# Changing a minibinder against a Paenarthrobacter MarR family regulator

The target is a MarR family winged helix-turn-helix transcriptional regulator from Paenarthrobacter.

Target sequence: MPDAIKSNLQAEINGRLTTLVNRANSLIIESVNEALQDFELTPTQYASLAMLGCNQGISSAKLARLVNVTPQSMGTIVSKFEERALVTRQPAEIHSRVMTLTLTKQGFKLMQAADDAVRIIERRITGSFSQAEIELFKALLRRIGDTETV

Starting binder sequence: MDVMDEFFEIFEELAPSHKSPDEDFAQAIQAELKRRNPEWSFEDVEDVFADGWYEYKKTGRGVKF

Structure prediction before any mutation:
């Protein structure tokens, strides 16, 4: 392809919503990773603690589904959480074949501190937006995410 | 039979035909759990598998690759 045509195509691709959203996501994830280093948490580990805080007493397989990782990946994450005294594992009920997870007080404190750090990033990302722009942007993102695949 | 004993029985039976504890191995275990327990939902199979996999990683129980 001639160099001028390649440059025009690159400009078109760079302006597409798919490209812009992917670039924004990459920058956000990088910032979240940096904020979470002080807590020794990956973004997936943070999401797991936060989701468990919202859904007490669920299985690790259910937690894996909520954060979109494999059961084997979640098993590794839960093992690390137990080693750090952030969660406990116990049987769901009498005759249960399934273990459930509960945040400890330490786990809840860590999750809250990490969430506070992530909220600072949220405010910085939106700091140049008006409130109306923030609300519109969130609404548009929710429309993209709305599918009937659940 | 305890569901963890059943998990590790399957683990030991399938391990020789796999080179590593990869996703193919994990799916083979889940398929065999479902085959042995057809009344279990797929979520039940996942729950048992996740607990067994946790025990494998935590304790080293099972065949080493």
């Amino acid at each position: 392809m001639p160099d001028a045509i390649k440059s025009n195509l690159q400009a078109e691709i760079n302006g597409r919503l798919t490209t812009l959203v992917n670039r924004a996501n990459s920058l956000i994830i990088e910032s979240v990773n940096e904020a979470l280093q002080d807590f020794e948490l990956t973004p997936t580990q943070y999401a797991s603690l936060a989701m468990l805080g919202c859904n007490q007493g669920i299985s690790s397989a259910k937690l894996a589904r909520l954060v979109n990782v494999t059961p084997q990946s979640m098993g590794t994450i839960v093992s690390k959480f137990e080693e750090r005294a952030l969660v406990t594992r116990q049987p769901a009920e009498i005759h249960s074949r399934v273990m459930t997870l509960t945040l400890t007080k330490q786990g809840f404190k860590l999750m809250q501190a990490a969430d506070d750090a992530v909220r600072i990033i949220e405010r910085r990302i939106t700091g140049s937006f008006s409130q109306a722009e923030i609300e519109l942007f969130k609404a548009l993102l929710r429309r993209i995410g709305d599918t009937e695949t659940v | 039979m305890d569901v963890m004993d059943e998990f590790f029985e399957i683990f030991e039976e399938l391990a020789p035909s796999h080179k590593s504890p990869d996703e193919d191995f994990a799916q083979a275990i889940q398929a065999e759990l479902k085959r042995r327990n057809p009344e279990w939902s797929f979520e039940d199979v996942e729950d048992v598998f996740a607990d067994g996999w946790y025990e494998y990683k935590k304790t080293g129980r099972g065949v080493k690759f």

All structures and binding effects described here were computed, not measured.

## Design 1

Changing the binder's valine 3 to proline and glutamate 6 to leucine was predicted to be roughly neutral for binding. Both sit in the first helix. Pro3 rested against target Arg97 as valine had, and position 6 made no lasting target contact in either form. Binder Tyr54 gained a contact with target Gly75, but the starting design remained the best so far.

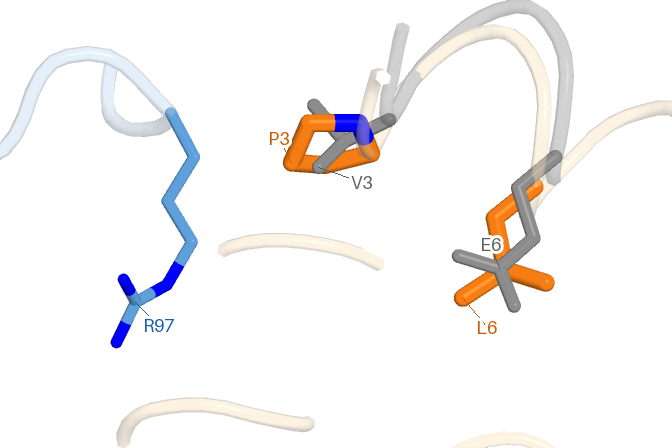
Valine 3 to proline and glutamate 6 to leucine, with target Arg97; close-ups show old side chains in gray, new ones in orange and target residues in blue. These views use one predicted model apiece and draw its polar contacts as dashes; the description keeps to bonds found in a majority of the models.

## Design 2

With glutamate 6 to leucine alone, predicted binding was better, and this became the best design so far. Leu6 still had no stable contact with the target. Elsewhere, binder Tyr54 again reached target Gly75, while binder Val48 drew away from target Arg97. The benefit was probably indirect, perhaps through the binder's own fold, and the comparison with design 1 suggests that Pro3 had offset it.

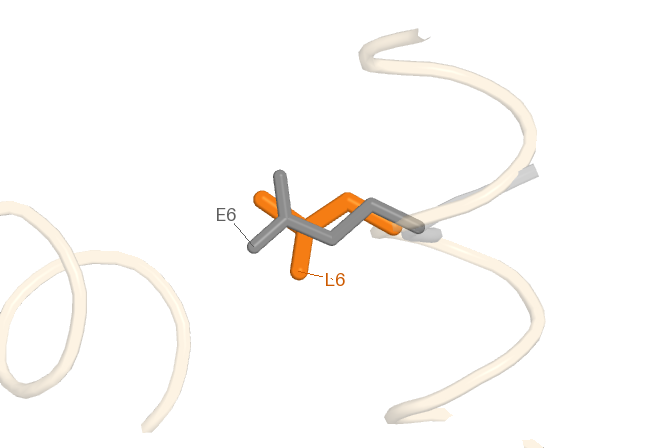
Glutamate 6 to leucine, with no target residue near enough to draw.

## Design 3

Glutamate 23 to aspartate with glutamate 46 to aspartate brought a steep decline in predicted affinity. Glu23, in the binder's second helix, had hydrogen-bonded to target Gln72, and Glu46, in the third, had formed a salt bridge with target Arg65. The new binder could not be placed reliably on the target. Aspartate keeps the charge but is one carbon shorter, so lost reach at either site may have mattered.

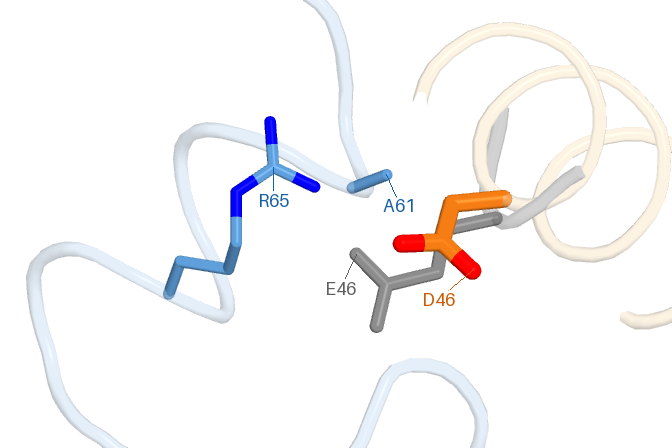
Glutamate 46 to aspartate, with target Ala61 and Arg65.

## Design 4

Against the best design so far, glutamate 23 to aspartate with tyrosine 54 to phenylalanine was predicted to bind far worse. Tyr54, in the third helix, had lain against target Gly75, Ser79 and Arg89 and hydrogen-bonded to Glu82. Phenylalanine keeps the ring but lacks the hydroxyl for that bond. No dependable binding arrangement emerged, although Asp23, shared with design 3, could also have been responsible.

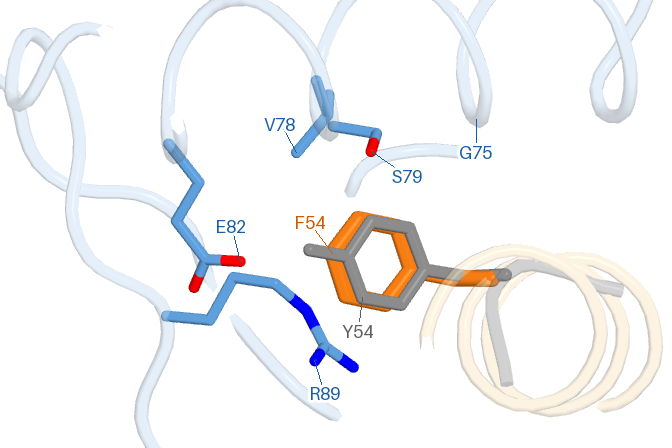
Tyrosine 54 to phenylalanine, with target Gly75, Val78, Ser79, Glu82 and Arg89.

## Design 5

Glutamate 43 to lysine with aspartate 44 to tyrosine was a large predicted loss for binding. In the binder's third helix, Glu43 had touched target Arg65, and Asp44 had formed a salt bridge with target Arg97. The binder's position now became uncertain. Removing two acids and adding a positive charge plausibly suited this arginine-rich surface poorly.

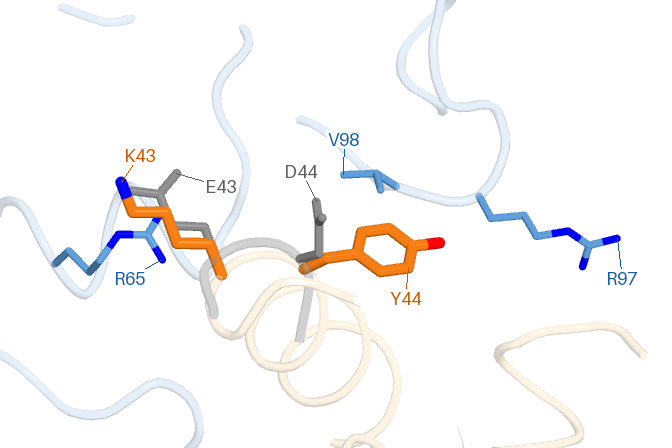
Glutamate 43 to lysine and aspartate 44 to tyrosine, with target Arg65, Arg97 and Val98.

## Design 6

With glutamate 46 to glutamine and valine 48 to serine, modelled binding was much worse, and no trustworthy complex was found. Glutamine resembles glutamate in size but has no charge to sustain the salt bridge with target Arg65. Val48 had only grazed target Arg97, though a small polar serine there might have loosened the binder's third helix.

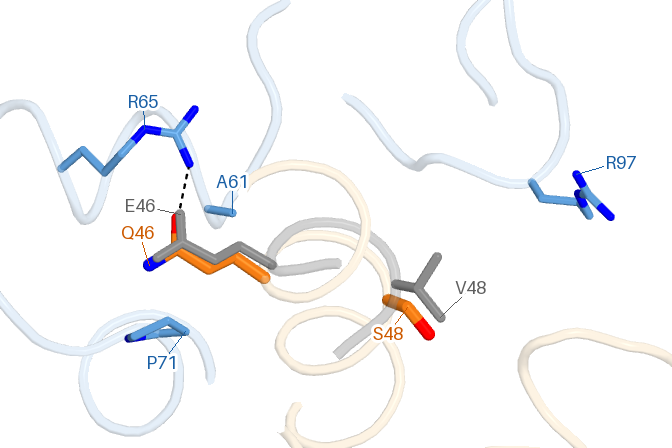
Glutamate 46 to glutamine and valine 48 to serine, with target Ala61, Arg65, Pro71 and Arg97.

## Design 7

Glutamate 12 to aspartate lowered predicted affinity relative to the best design so far. Neither residue at this first-helix position held a contact with the target, so the contacts do not explain the result. Aspartate's weaker tendency to form helices is one possibility.

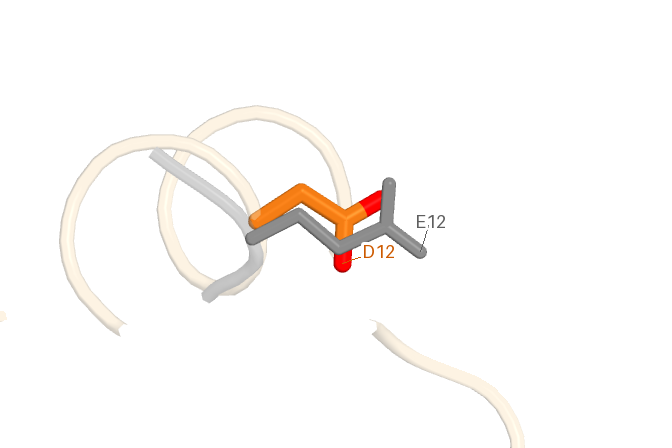
Glutamate 12 to aspartate, with no target residue within drawing distance.

## Design 8

Compared with design 2, serine 17 to lysine with phenylalanine 49 to leucine was predicted to bind far better. This became the best design so far, carrying Leu6 forward with both new changes. Position 17, in the first helix, made no persistent target contact before or after. In the third helix, Phe49 had touched target Pro71 and Gln72, whereas Leu49 kept only Pro71.

Binder Glu23 and Ala26 now nestled against target Gln72, and binder Glu46 against target Pro71, while binder Glu43 eased away from target Arg65. The smaller leucine may have let neighbouring residues approach more closely, but its contribution could not be separated from that of Lys17.

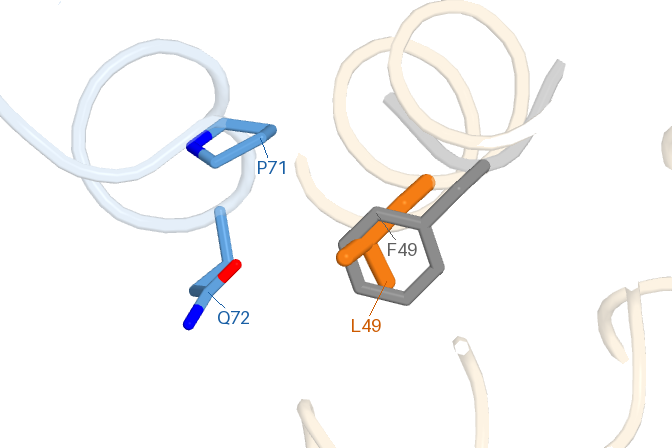
Phenylalanine 49 to leucine, with target Pro71 and Gln72.

## Design 9

Glutamate 23 to proline with leucine 49 to glutamine was a major loss for predicted binding. Pro23 could not keep the hydrogen bond to target Gln72 and only brushed it, while polar Gln49 scarcely met the nonpolar ring of target Pro71. A new hydrogen bond from the backbone of binder Pro21 to target Gln72 apparently did not compensate.

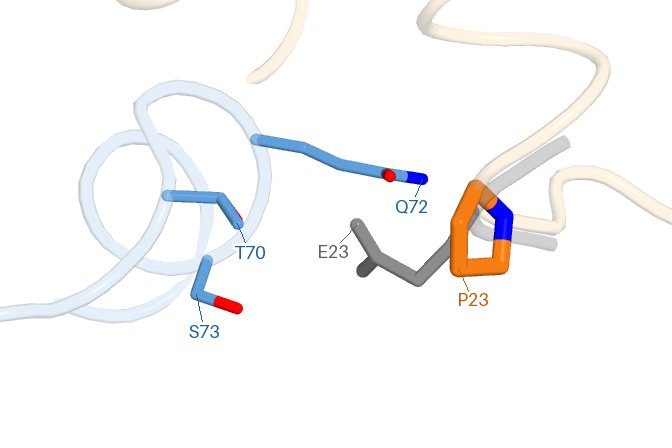
Glutamate 23 to proline, with target Thr70, Gln72 and Ser73.

## Design 10

With lysine 57 to proline, computed binding was far worse. Lys57 had leaned on target Thr76, and proline gave up that contact. Proline also lacks the backbone hydrogen that a helix needs, so it probably distorted the third helix. Consistent with this, binder Leu49 lost target Pro71, binder Ala50 lost target Ser60, and binder Asp51 lost its hydrogen bond to the target's Met99 backbone. New bonds from binder Glu43 to target Arg65 and from binder Asp47 to the target's Ala61 backbone did not make up the difference.

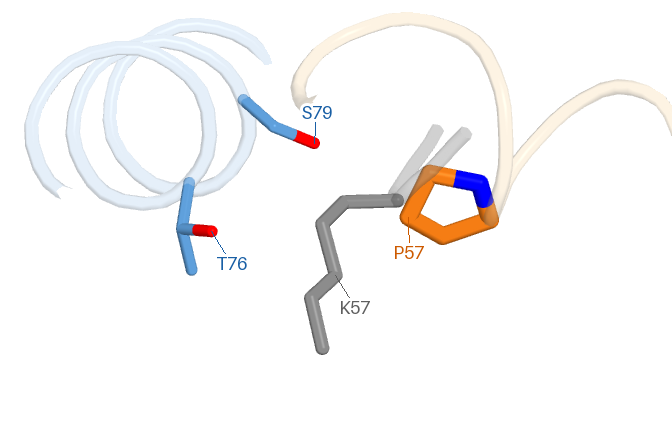
Lysine 57 to proline, with target Thr76 and Ser79.

## Design 11

Aspartate 51 to glutamate produced a decline in predicted affinity. From the third helix, Asp51 had formed a salt bridge with target Arg89, touched Met99 and hydrogen-bonded to the Met99 backbone. Glutamate kept the first two interactions but lost the backbone bond, suggesting that length matters here as well as charge. Binder Ala50 also lost target Ser60, although binder Tyr54 gained a hydrogen bond to target Arg89 and binder Glu43 regained target Arg65.

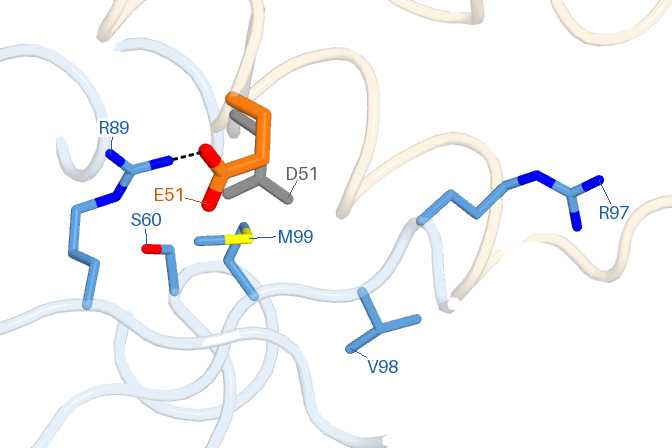
Aspartate 51 to glutamate, with target Ser60, Arg89, Arg97, Val98 and Met99.

## Design 12

Relative to the best design so far, glutamate 23 to leucine with tryptophan 40 to lysine was expected to bind much worse. Leu23 had no polar group to bond with target Gln72 and only skimmed it and Thr70. In a binder loop, Lys40 lost tryptophan's faint contact with target Arg97, possibly through charge repulsion. Binder Asp47 also lost target Val98, and binder Asp51 its bond to the target's Met99 backbone, so the disruption extended beyond the changed sites.

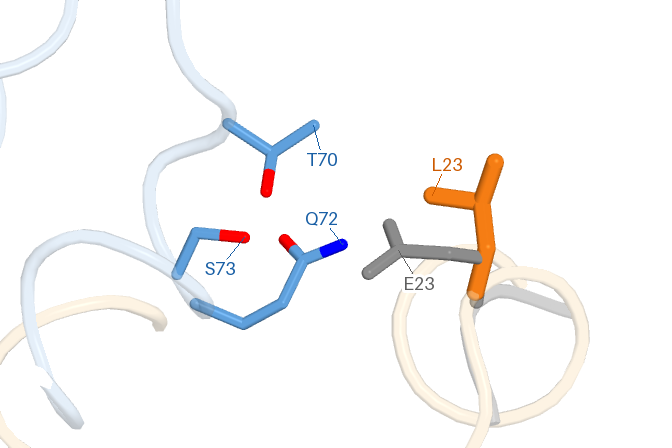
Glutamate 23 to leucine, with target Thr70, Gln72 and Ser73.

## Design 13

Alanine 50 to valine with lysine 57 to glutamate was a heavy predicted loss for binding. Val50 kept alanine's contacts with target Ser60 and Pro71 and added Ala61 and Met74. Glu57 stayed against target Thr76 and added a hydrogen bond to it. However, binder Glu23 lost its hold on target Gln72. The bulkier valine may have wedged the partners apart, though the charge reversal at position 57 could also have contributed.

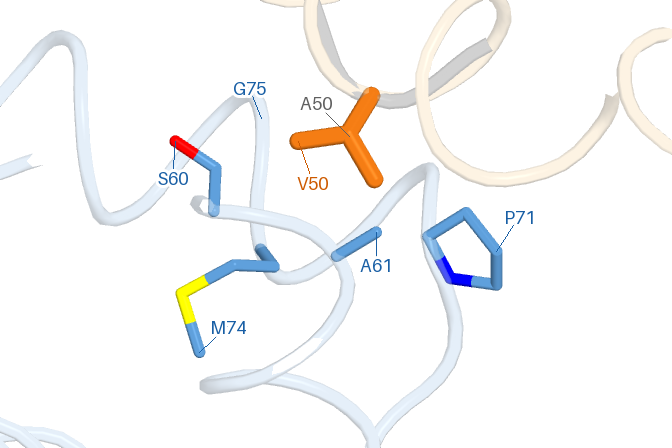
Alanine 50 to valine, with target Ser60, Ala61, Pro71, Met74 and Gly75.

## Design 14

With valine 3 to methionine and lysine 58 to arginine, predicted binding was essentially unaffected, and the changes were not kept. Met3 preserved the contact with target Arg97. In the third helix, Arg58 lost lysine's salt bridge with target Glu82 and only lightly met it and Ser79, while binder Trp53 gained a hydrogen bond to target Thr76. Either the salt bridge was dispensable or other effects balanced its loss.

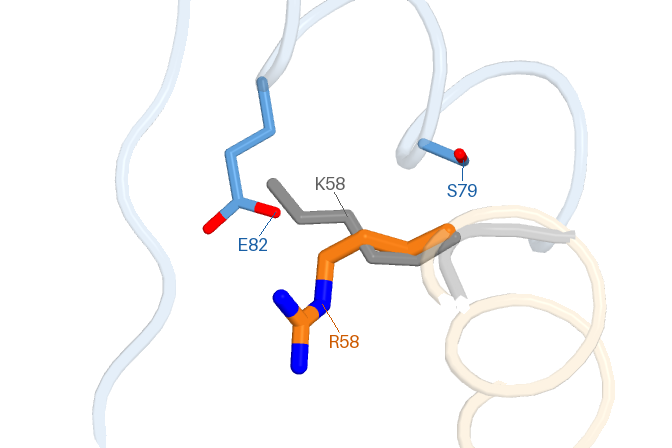
Lysine 58 to arginine, with target Ser79 and Glu82.

## Design 15

Glutamate 43 to lysine with tyrosine 54 to glutamine sharply reduced predicted affinity, and the binder had no well-defined placement. Tyr54 had spanned target Gly75, Val78, Ser79, Glu82 and Arg89, hydrogen-bonding to Glu82. Glutamine can form hydrogen bonds but lacks that broad ring surface. Glu43 had hardly touched target Arg65, yet lysine might have been repelled there, as in design 5.

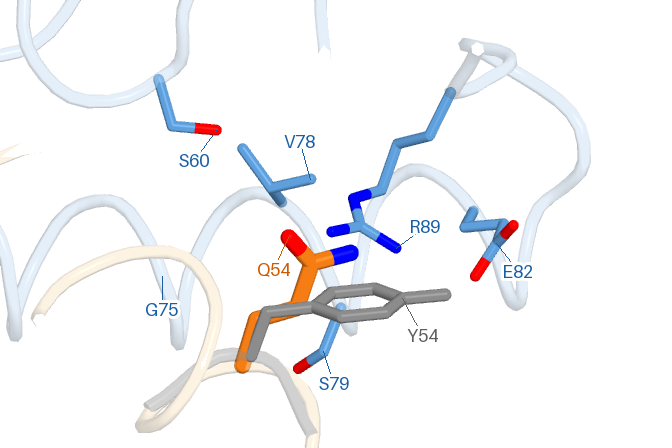
Tyrosine 54 to glutamine, laid onto the earlier design's pose, with target Ser60, Gly75, Val78, Ser79, Glu82 and Arg89.

## Design 16

Against the best design so far, aspartate 51 to serine was predicted to bind worse. Serine replaced the salt bridge to target Arg89 with a hydrogen bond and lost both interactions with Met99. Binder Ala50 lost target Ser60, while binder Glu43 and Asp47 gained bonds to target Arg65 and the Ala61 backbone, respectively. Both serine and glutamate at position 51 had now lost the Met99 backbone bond, supporting the inference that aspartate's particular geometry matters.

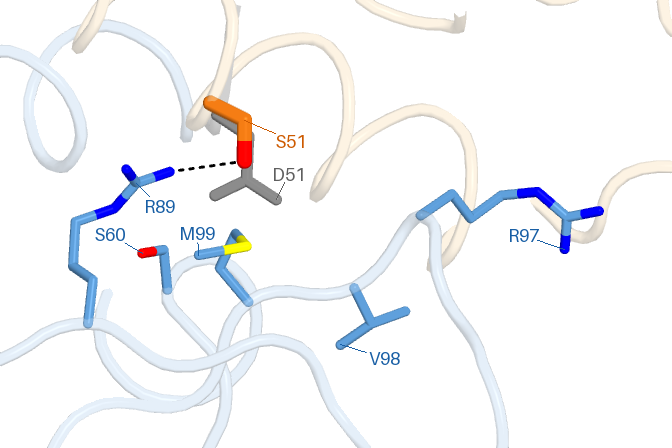
Aspartate 51 to serine, with target Ser60, Arg89, Arg97, Val98 and Met99.

## Design 17

Leucine 49 to tyrosine with alanine 50 to serine was a large loss for modelled binding, leaving the binder's location unresolved. Both original residues had touched target Pro71, and Ala50 had also met Ser60. Tyrosine may have crowded this close approach, and serine may have placed a hydroxyl where a nonpolar group fitted better.

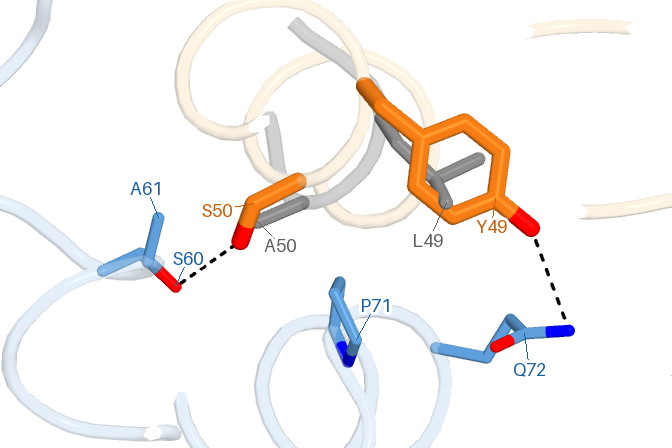
Leucine 49 to tyrosine and alanine 50 to serine, with target Ser60, Ala61, Pro71 and Gln72.

## The final design

Design 8 was the best overall, with far better predicted binding than the start and a confidently modelled interface. It carried glutamate 6 to leucine, serine 17 to lysine and phenylalanine 49 to leucine.

Final binder sequence: MDVMDLFFEIFEELAPKHKSPDEDFAQAIQAELKRRNPEWSFEDVEDVLADGWYEYKKTGRGVKF

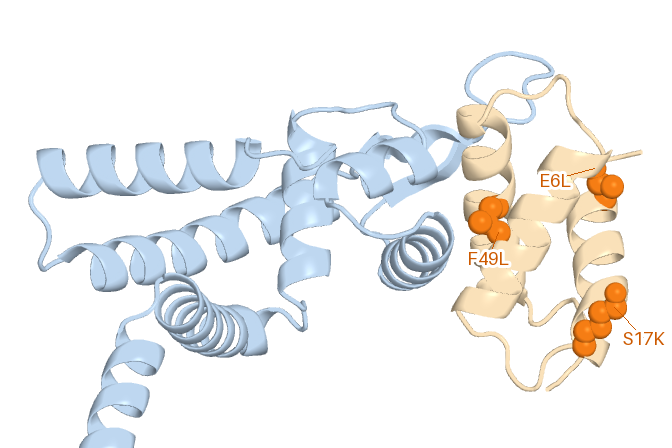
The whole final complex, with the target in pale blue, the binder in pale orange and side chains that differ from the start as orange spheres.

## What this target wants from a binder

The predictions favor an intact third helix that presents acids to the target's arginines: Glu46 to Arg65, and Asp51 to Arg89 and the Met99 backbone. Between them, binder Asp47 hydrogen-bonds to target Ser59, and the nonpolar Leu49 and small Ala50 fit against target Pro71. Binder Tyr54 offers a ring to the target surface around Gly75, Val78 and Ser79, and a hydroxyl to Glu82. Binder Glu23 supplies a long polar side chain to target Gln72, flanked by binder Ala26 and Trp53.

The clearest evidence, from single changes, favors aspartate at binder position 51 and no proline at 57. Away from the interface, it favors leucine at 6 and glutamate over aspartate at 12. Paired changes argue more tentatively against lysine near the target's arginines, against replacing Glu23, Glu46 or Tyr54, and against added bulk or polarity at 49 and 50. Positions 3 and 58 appeared more forgiving, and extra contacts alone did not ensure better predicted binding.